Mutating a minibinder against an archaeal SET domain-containing protein

The target is a SET domain-containing protein from Archaea.

Target sequence: MMQKTRQKTATKREPEEVEEYFFKYAFPCAQVKVKLGSLRKEEYDRLKEIFLQNSCPDKETLEAIFQAAFRRLGKLAGEMKKDVWDSDVLKEYWEKNHNEVIDEGEGMYGSTSSGFKELCKIHEAEVVEKHKDAIVVRYCNKLRAVSNFLVPDADVGDKVRIHFAYAVEKVK

Starting binder, 75 residues: MDDKKEIKEFVEMLFGDDDVEDFLAVASYVLDHATKKNLEEKVKKLFKFMKKFSKSKNEDELEKLVKELIELFLQ

Modelled complex:
């Protein structure tokens, strides 16, 4: 029985694992970019549509959109002596280095409030309520409401990573 | 009062789109600033606002809902 495999191979294009991983973690930054005027709303909406179609932008497109992230990844990759698209570099960036960059006030974060910085940080949280389009999560005795757009199967009791207004990955 | 001003400035930065995610960012920011007194009641009311927000198709109604949320959590 190959039904699940057939459904996955029915799409014309499947993204590579590293592009999809980066895209899910970086996509909340596109929302921020729209609000700051550095990305057009139409581009952000196009990215949402690409995700809904079970697709992902290629590496060149992701690098063009998320230039600040790749500047930081380039530095980290150099320190690790690995490629920016190496999975170890990407995981080190999103799971640890990203929050350190925010705390250090790098780039745009040098002029942002502590509350905005906290929203931009990546946190592990537990899902405590589920709604059609959103989940309420708890971390460090705080509550957040985030979109389940990227992780629609997250349910009460699951652990997720959150970034700005989104849950980005279920954590085991 | 500093918290109320900070929250108002944050809302003004994010407000302007009909996306539910903008409302969620505002809601999360407000929840982070909520006093722990009556927190359970405030979460329940956030739940009601989220349902109204997800059904709204009118920008003026969404703006009103966001303002009501902020007033509720800062009082």

Structures and binding verdicts alike are computed here; none has been measured at the bench.

1. What happens if binder helix 2 takes E to Q at position 21 and L to Y at position 31? In the starting design, E21 makes a salt bridge with the target's K48, a hydrogen bond to S147 and a backbone hydrogen bond to Q31, and it also packs against S147 and Y166. L31 rests on L143 and R144.

Result: this candidate is predicted to be deleterious, and the working design stays as it was. The model gives no reliable placement for either new side chain. One likely factor is charge: Q is neutral and cannot keep the salt bridge with K48. The two mutations came together, so their shares cannot be separated.

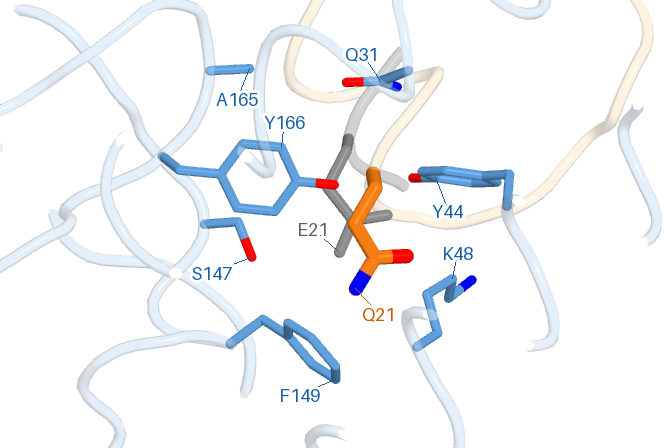
E21Q, with the old side chain in gray, the new one in orange and the target's residues in blue, among them Q31, K48, S147 and Y166. Each close-up shows one of several predicted models, with close polar atoms joined by dashes; the text counts only contacts that most of the models share.

2. Can three nonpolar residues be changed at once: F to L at position 10, L to A at position 14, and L to Q at position 24? On helix 1, F10 packs on the target's F116 and L119, while L14 covers K35 and F164 and makes a backbone hydrogen bond to K35. On helix 2, L24 sits against A134, A145, V146 and S147.

Result: the candidate is predicted to be deleterious and is dropped. Its interface is not modelled with enough confidence to read new contacts. A plausible reason is lost nonpolar surface, since A is much smaller than L and Q brings a polar group to a largely nonpolar patch. Which mutation matters most is unknown.

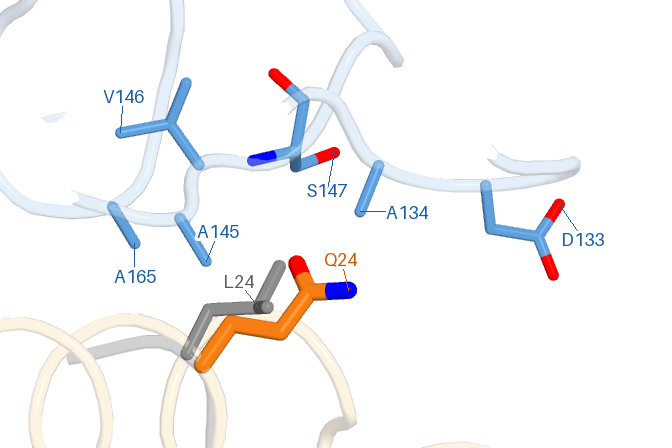
L24Q beside the target's A134, A145, V146 and S147.

3. How does the interface respond to D to E at position 17 and S to M at position 28? D17, in the loop after helix 1, forms a salt bridge with the target's K35 and packs on K41. S28, on helix 2, packs on R144, and its side chain hydrogen-bonds to the backbone of A145.

Result: the pair is predicted to be deleterious, so the working design is unchanged. No dependable pose emerges for E17 or M28. E keeps the negative charge of D, whereas M cannot replace the hydrogen bond S28 makes, which may be part of the cost. The pairing leaves that unproven.

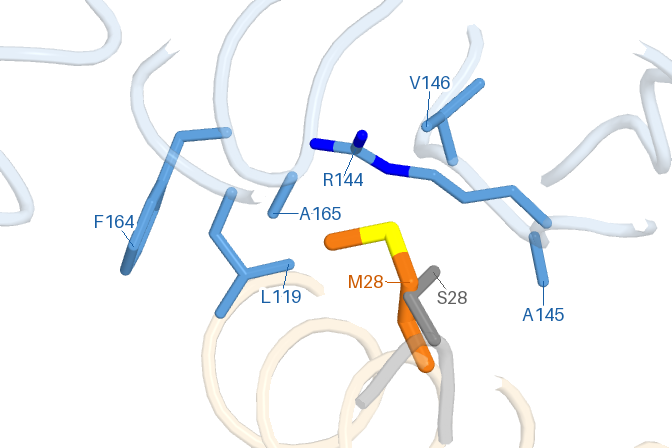
S28M, shown with the target's L119, R144, A145 and F164.

4. What does L31 contribute by itself? Here the only mutation is L to A at position 31 on helix 2, where the leucine packs on the target's L143 and R144.

Result: the candidate is predicted to be deleterious, and L31 stays. The variant's contacts cannot be read with confidence, but with a single mutation the verdict belongs to this position. The probable explanation is size: A keeps the nonpolar character of L but offers far less surface to cover L143 and the R144 side chain.

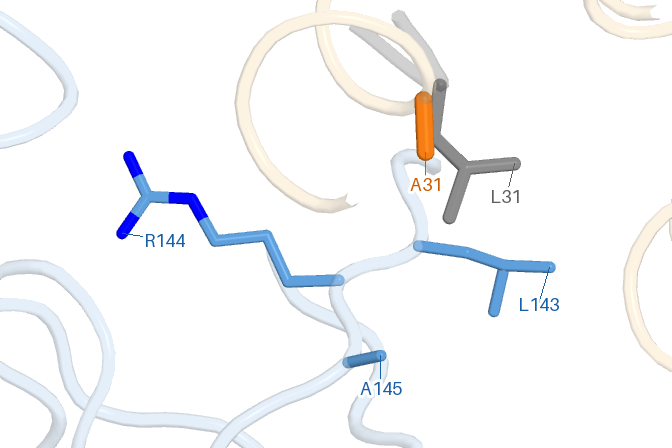
L31A next to the target's L143, R144 and A145.

5. What if position 14 goes from L to F while position 28 goes from S to N? L14 lies over the target's K35 and F164 and makes a backbone hydrogen bond to K35. S28 packs on R144 and hydrogen-bonds through its side chain to the backbone of A145.

Result: this candidate is predicted to be beneficial and becomes the working design, carrying F14 and N28. F14 still packs on K35 and F164, though the backbone hydrogen bond is no longer seen. N28 keeps both of S28's contacts. Nearby, Y29 gains a hydrogen bond to S113 and D32 a salt bridge with R144, while L31 loses its contact with L143. F offers a larger aromatic surface and N stays polar, which may be why the pair is tolerated so well; the model does not say which one helps.

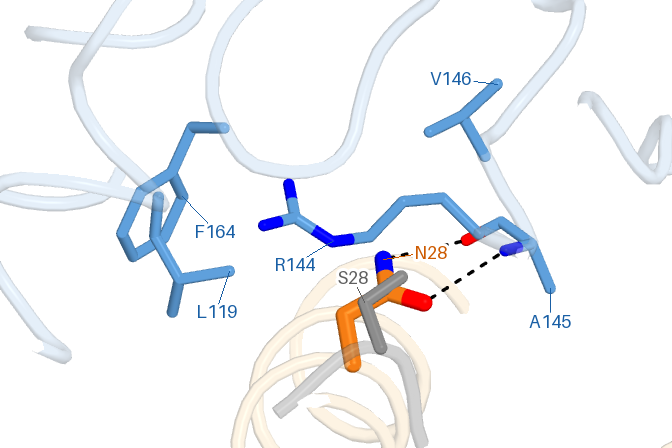
S28N, drawn with the target's L119, R144, A145 and V146.

6. Can helix 3 accept V to I at position 43 and M to K at position 50? V43 packs on the target's V136 and L143. M50 has no steady contact with the target in the working design.

Result: the candidate is predicted to be strongly deleterious, and neither mutation is kept. There is no trustworthy pose to compare. I is only slightly larger than V and equally nonpolar, while K adds a positive charge, so the chemistry alone does not account for so large a drop. The contacts leave it unexplained.

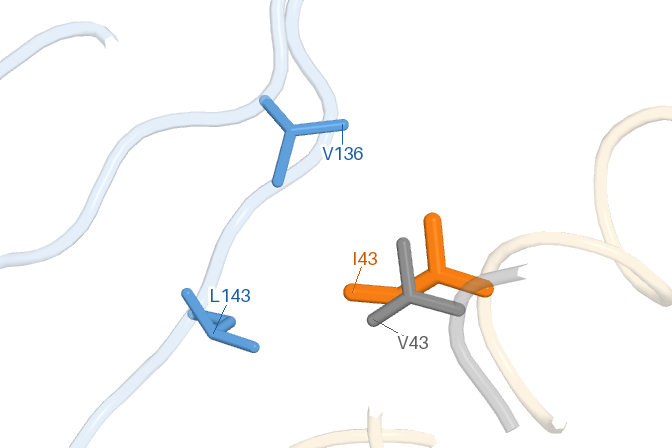
V43I facing the target's V136 and L143.

7. What follows from D to K at position 32, V to W at position 43, and F to S at position 47? D32, on helix 2, has a salt bridge with the target's R144. On helix 3, V43 packs on V136 and L143, and F47 spreads over H131, A134, V136 and A145.

Result: the triple is predicted to be deleterious and is set aside. K32 packs on G115 and E118 instead of pairing with R144, W43 keeps L143 but loses V136, and S47 swaps its four packing contacts for a hydrogen bond to E129. The likeliest loss is nonpolar contact around position 47, as S is small and polar, although three changes share the verdict.

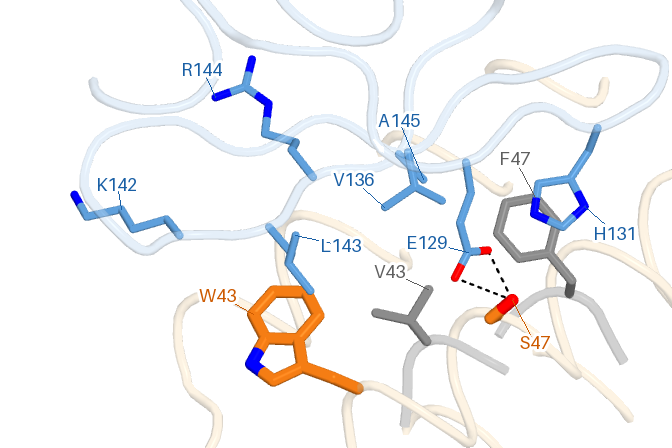
V43W and F47S among the target's E129, H131, V136, L143 and A145.

8. Can three neighbors on helix 2 change together: L to W at position 24, N to K at position 28, and Y to D at position 29? L24 packs on the target's A145, V146 and S147. N28 packs on R144, with its side chain hydrogen-bonded to the backbone of A145. Y29 packs on G115 and L119 and hydrogen-bonds to S113.

Result: this candidate is predicted to be strongly deleterious, and the working design holds. The model places none of the three with confidence. K28 would bring a positive charge near the positive R144, and D29 would lose the aromatic ring beside L119; either could contribute, as could the bulk of W24.

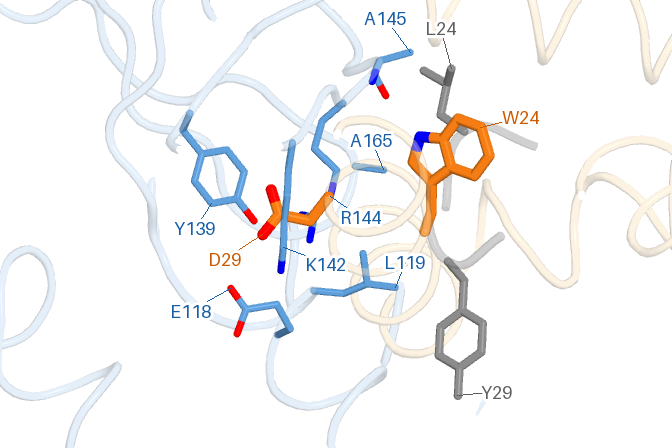
Y29D and L24W, with the variant laid onto the earlier design's pose, near the target's E118, L119, R144 and A145.

9. What if F becomes V at position 10 and E becomes W at position 21? F10 packs on the target's F116 and L119. E21 has its salt bridge with K48, its hydrogen bond to S147, its backbone hydrogen bond to Q31, and packing on S147 and Y166.

Result: the candidate is predicted to be strongly deleterious, and both original residues remain. No clear arrangement of the new side chains is available. W has no charge to offer K48, and V has neither the ring nor the reach of F, so both sites probably lose something. The mutations were not tested apart.

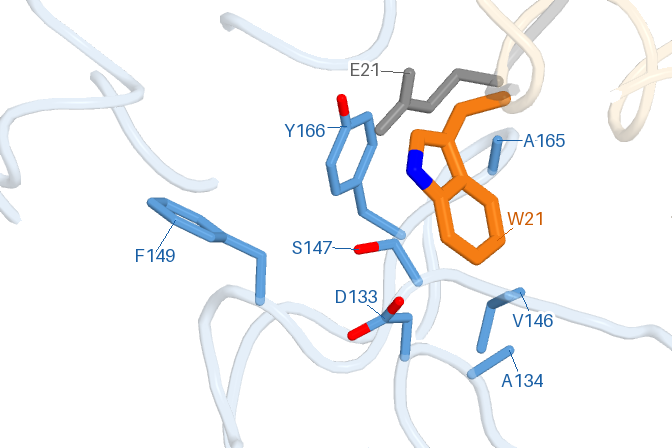
E21W beside the target's A134, S147, F149 and Y166.

10. How does the design fare with D to T at position 32, K to E at position 37, and M to K at position 50? D32 has a salt bridge with the target's R144. K37 and M50, both on helix 3, make no steady contact with the target.

Result: the candidate is predicted to be beneficial, and T32, E37 and K50 all enter the working design. T32 packs on E118 and L119, K50 forms a salt bridge with D133, and E37 still touches nothing on the target. L24 also regains A134, and N28 reaches L119. The positive K50 meeting the negative D133 is a reasonable source of gain, but credit cannot be assigned among the three. K50 also appeared in an earlier losing pair, alongside I43.

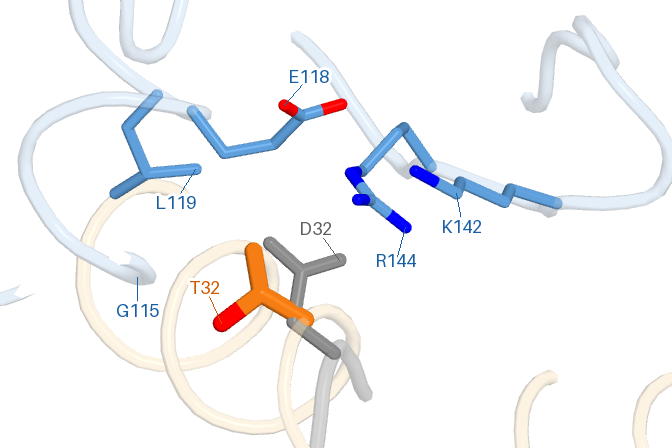
D32T with the target's G115, E118, L119 and R144.

11. What do N to G at position 28 and F to L at position 73 do? N28 packs on the target's L119 and R144, and its side chain hydrogen-bonds to the backbone of A145. F73, on helix 4, has no steady contact with the target.

Result: the pair is predicted to be strongly deleterious and goes no further. The new contacts are not modelled reliably. G has no side chain to make the hydrogen bond or the packing of N28, a likely part of the loss. Any effect of L73 would have to be indirect, and it cannot be separated out.

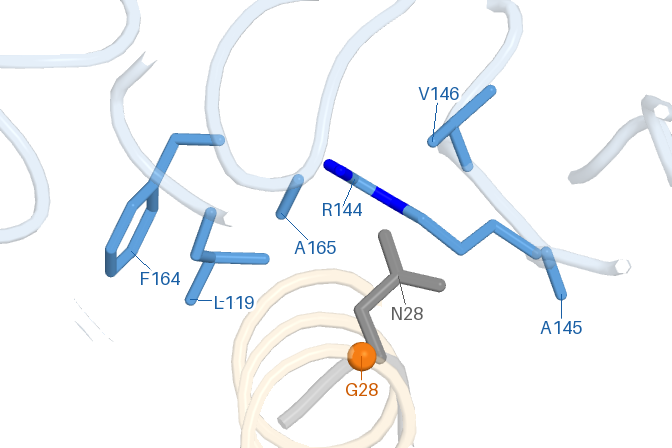
N28G near the target's L119, R144, A145 and F164.

12. Can helix 2 take D to Q at position 22, L to W at position 24, and Y to S at position 29? D22 hydrogen-bonds to the target's Q31 and has a salt bridge with K35. L24 packs on A134, A145, V146 and S147. Y29 covers G115, F116 and L119 and hydrogen-bonds to S113.

Result: the candidate is predicted to be strongly deleterious, leaving the working design intact. Its interface is too uncertain to interpret contact by contact. Q22 lacks the charge that pairs with K35, and S29 lacks the aromatic surface of Y, so losses at both sites are plausible.

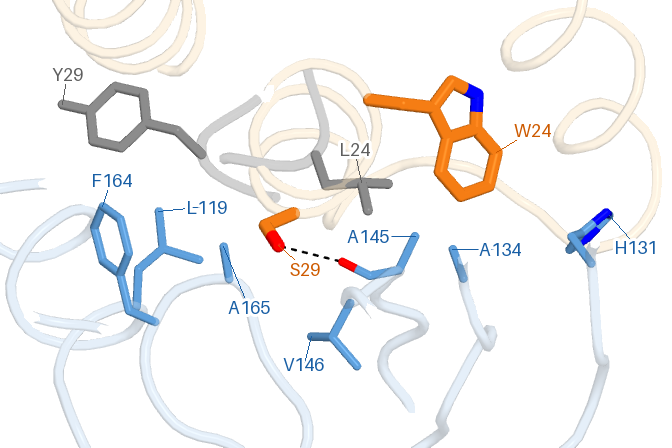
L24W and Y29S among the target's L119, A134, A145 and V146.

13. What if D becomes Q at position 19 and N becomes L at position 28? D19, in the loop before helix 2, has a salt bridge with the target's K48 but also sits near the like-charged D45. N28 packs on L119 and R144, and its side chain hydrogen-bonds to the backbone of A145.

Result: this pair is predicted to be strongly deleterious and is rejected. Neither new residue has a pose worth reading. L is close to N in size but cannot form a side-chain hydrogen bond, which suggests that polarity counts at position 28. Q19 also gives up the charge facing K48, so the blame stays shared.

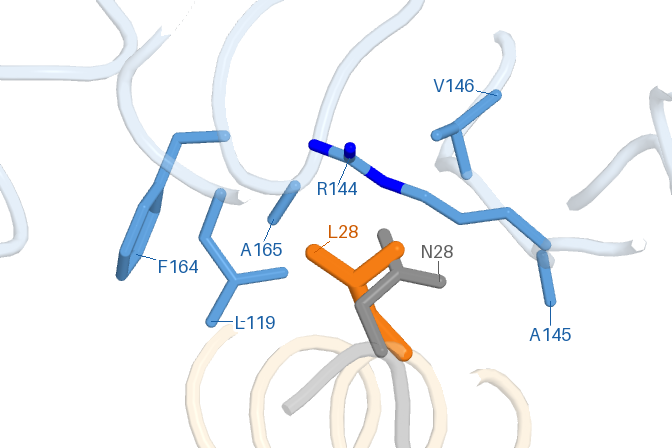
N28L, with the target's L119, R144, A145 and V146.

14. What does trimming L to A at position 39 do? This is the only mutation. L39, on helix 3, makes just fleeting contact with the target's N141, K142 and L143.

Result: the candidate is predicted to be beneficial, and A39 joins the working design. A39 packs on L143, and L31 regains its own contact with that residue, while V20 loses its packing on D133. The smaller side chain may let the two surfaces settle more closely around L143. Since nothing else was changed, the gain belongs to this mutation.

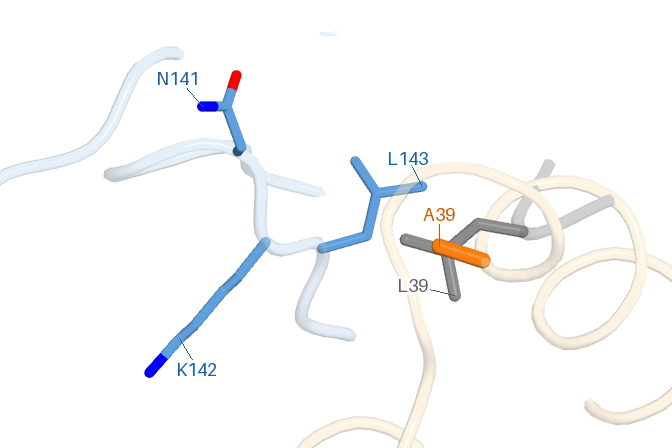
L39A beside the target's N141, K142 and L143.

15. Can M go to E at position 13 while V goes to I at position 43? M13, on helix 1, packs on the target's K35 and L36. V43 packs on V136 and L143.

Result: the candidate is predicted to be strongly deleterious, and M13 and V43 stay. E13 still packs on K35 but no longer on L36, whereas I43 keeps both of V43's contacts. Elsewhere F14 loses Q31 and L31 loses L143. Putting a charged residue where M met the nonpolar L36 may be costly, though the visible changes seem modest for so large a drop.

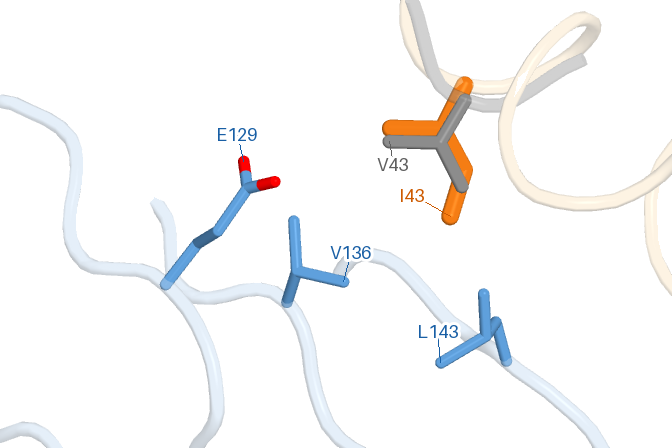
V43I near the target's E129, V136 and L143.

16. Does a slightly longer side chain help at position 20? The single mutation is V to L at the start of helix 2, where V20 only grazes the target's D133.

Result: the candidate is predicted to be deleterious, and V20 is retained. L20 packs on D133 more firmly than V20 did, yet the verdict falls. A nonpolar side chain has little to offer a charged aspartate, so added contact here need not mean better predicted binding.

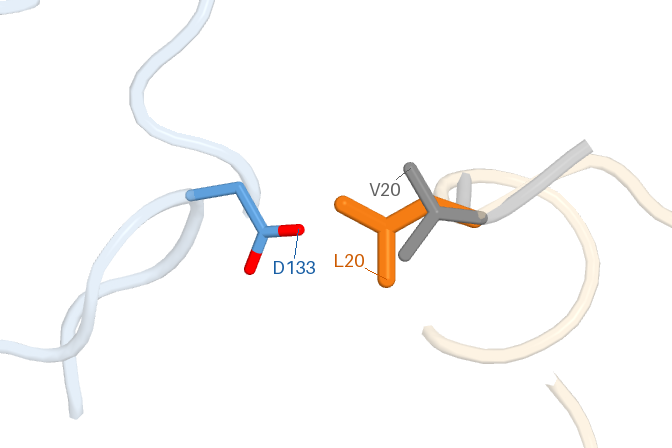
V20L facing the target's D133.

17. What about a position away from the target? N to T at position 58 is the only mutation, in the loop between helices 3 and 4, where N58 has no steady contact with the target.

Result: the candidate is predicted to be deleterious, and N58 remains. T58 makes no target contact either, and the one listed change is V20 packing on D133. The contacts do not explain the loss; an effect on the binder's own fold is possible but not shown.

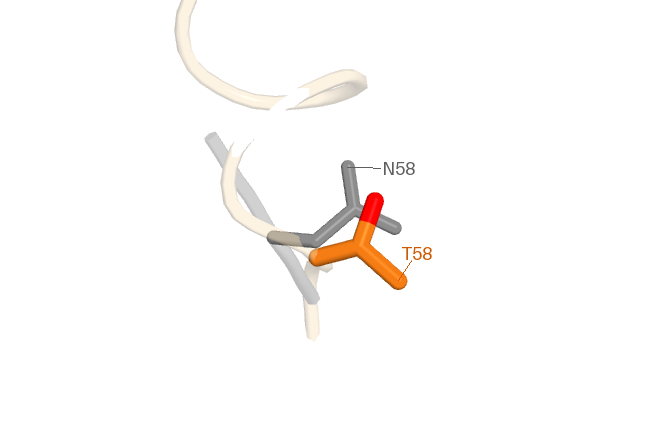
N58T, in a region with no target residue close enough to be drawn.

18. Will helix 2 accept D to Q at position 22, N to L at position 28, and Y to L at position 29? D22 has its salt bridge with the target's K35 and hydrogen bond to Q31. N28 packs on R144 and A145 and hydrogen-bonds through its side chain to the backbone of A145. Y29 packs on G115, F116 and L119 and hydrogen-bonds to S113.

Result: the candidate is predicted to be strongly deleterious, and the working design is not altered. No confident contacts can be assigned to the new residues. The three replacements remove a charge and two side chains able to hydrogen-bond, which probably hurts at an interface that uses all three. Their separate effects remain unknown.

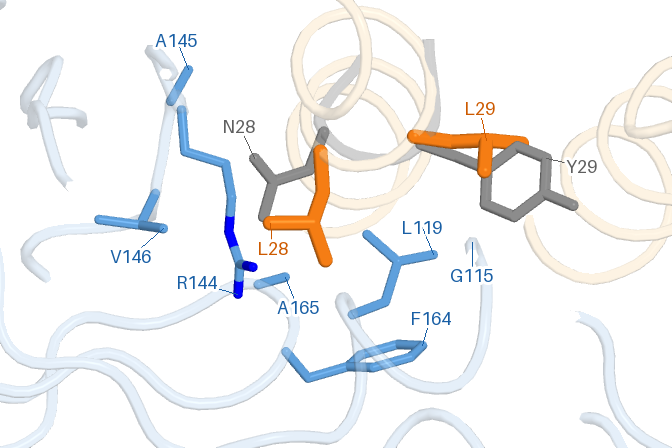
N28L and Y29L with the target's G115, L119, R144 and A145.

The best design overall is therefore the one reached with L39A. It carries L14F, S28N, D32T, K37E, M50K and L39A, and is predicted to be far better than the starting design.

Final binder: MDDKKEIKEFVEMFFGDDDVEDFLAVANYVLTHATKENAEEKVKKLFKFKKKFSKSKNEDELEKLVKELIELFLQ

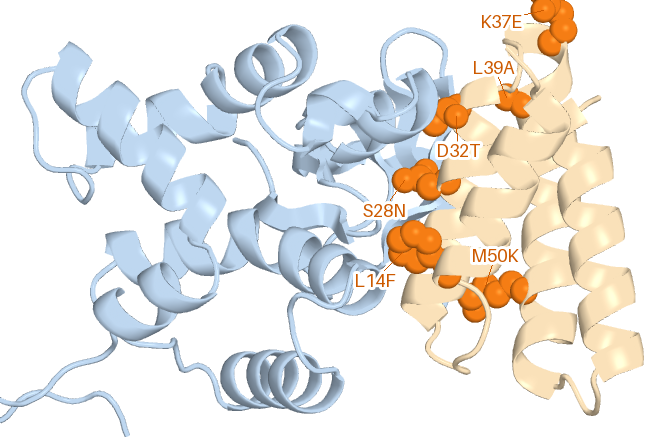
The whole final complex, with the target in pale blue, the binder in pale orange and the side chains that differ from the start as orange spheres.

What does this target want from a binder? The predictions favor a nonpolar core ringed by well-matched charges. For the core, F10 meets the target's F116 and L119, F14 covers K35 and F164, and L24 fills the patch around A134, A145 and V146. L31 and V43 share L143, and F47 spans H131 to A145. These positions call for nonpolar side chains of suitable size. The clearest evidence is at position 31, where A alone is predicted to be worse; elsewhere in the core, the failed replacements always came with other mutations.

Around that core, the target's lysines favor acidic partners: D17 and D22 for K35, and D19 and E21 for K48. Neutral replacements at positions 19, 21 and 22 appear only in losing candidates, though never alone. The acidic D133 gives K50 a partner, and that lysine appears in both a losing and a winning combination.

Position 28 favors a compact polar side chain that can reach the backbone of A145. N is the version carried forward, while M, K, G and L all sit in losing groups. Y29 offers both an aromatic surface and a hydrogen bond to S113, and D, S and L in its place fare no better. At position 39, small is favored: A alone improves the prediction.

What to avoid, then, is shrinking L31, giving up acids that face lysines, or adding bulk merely to gain contact, as V20L warns. N58T adds a last caution: a residue far from the target can still matter to the prediction, even when the contacts do not show why.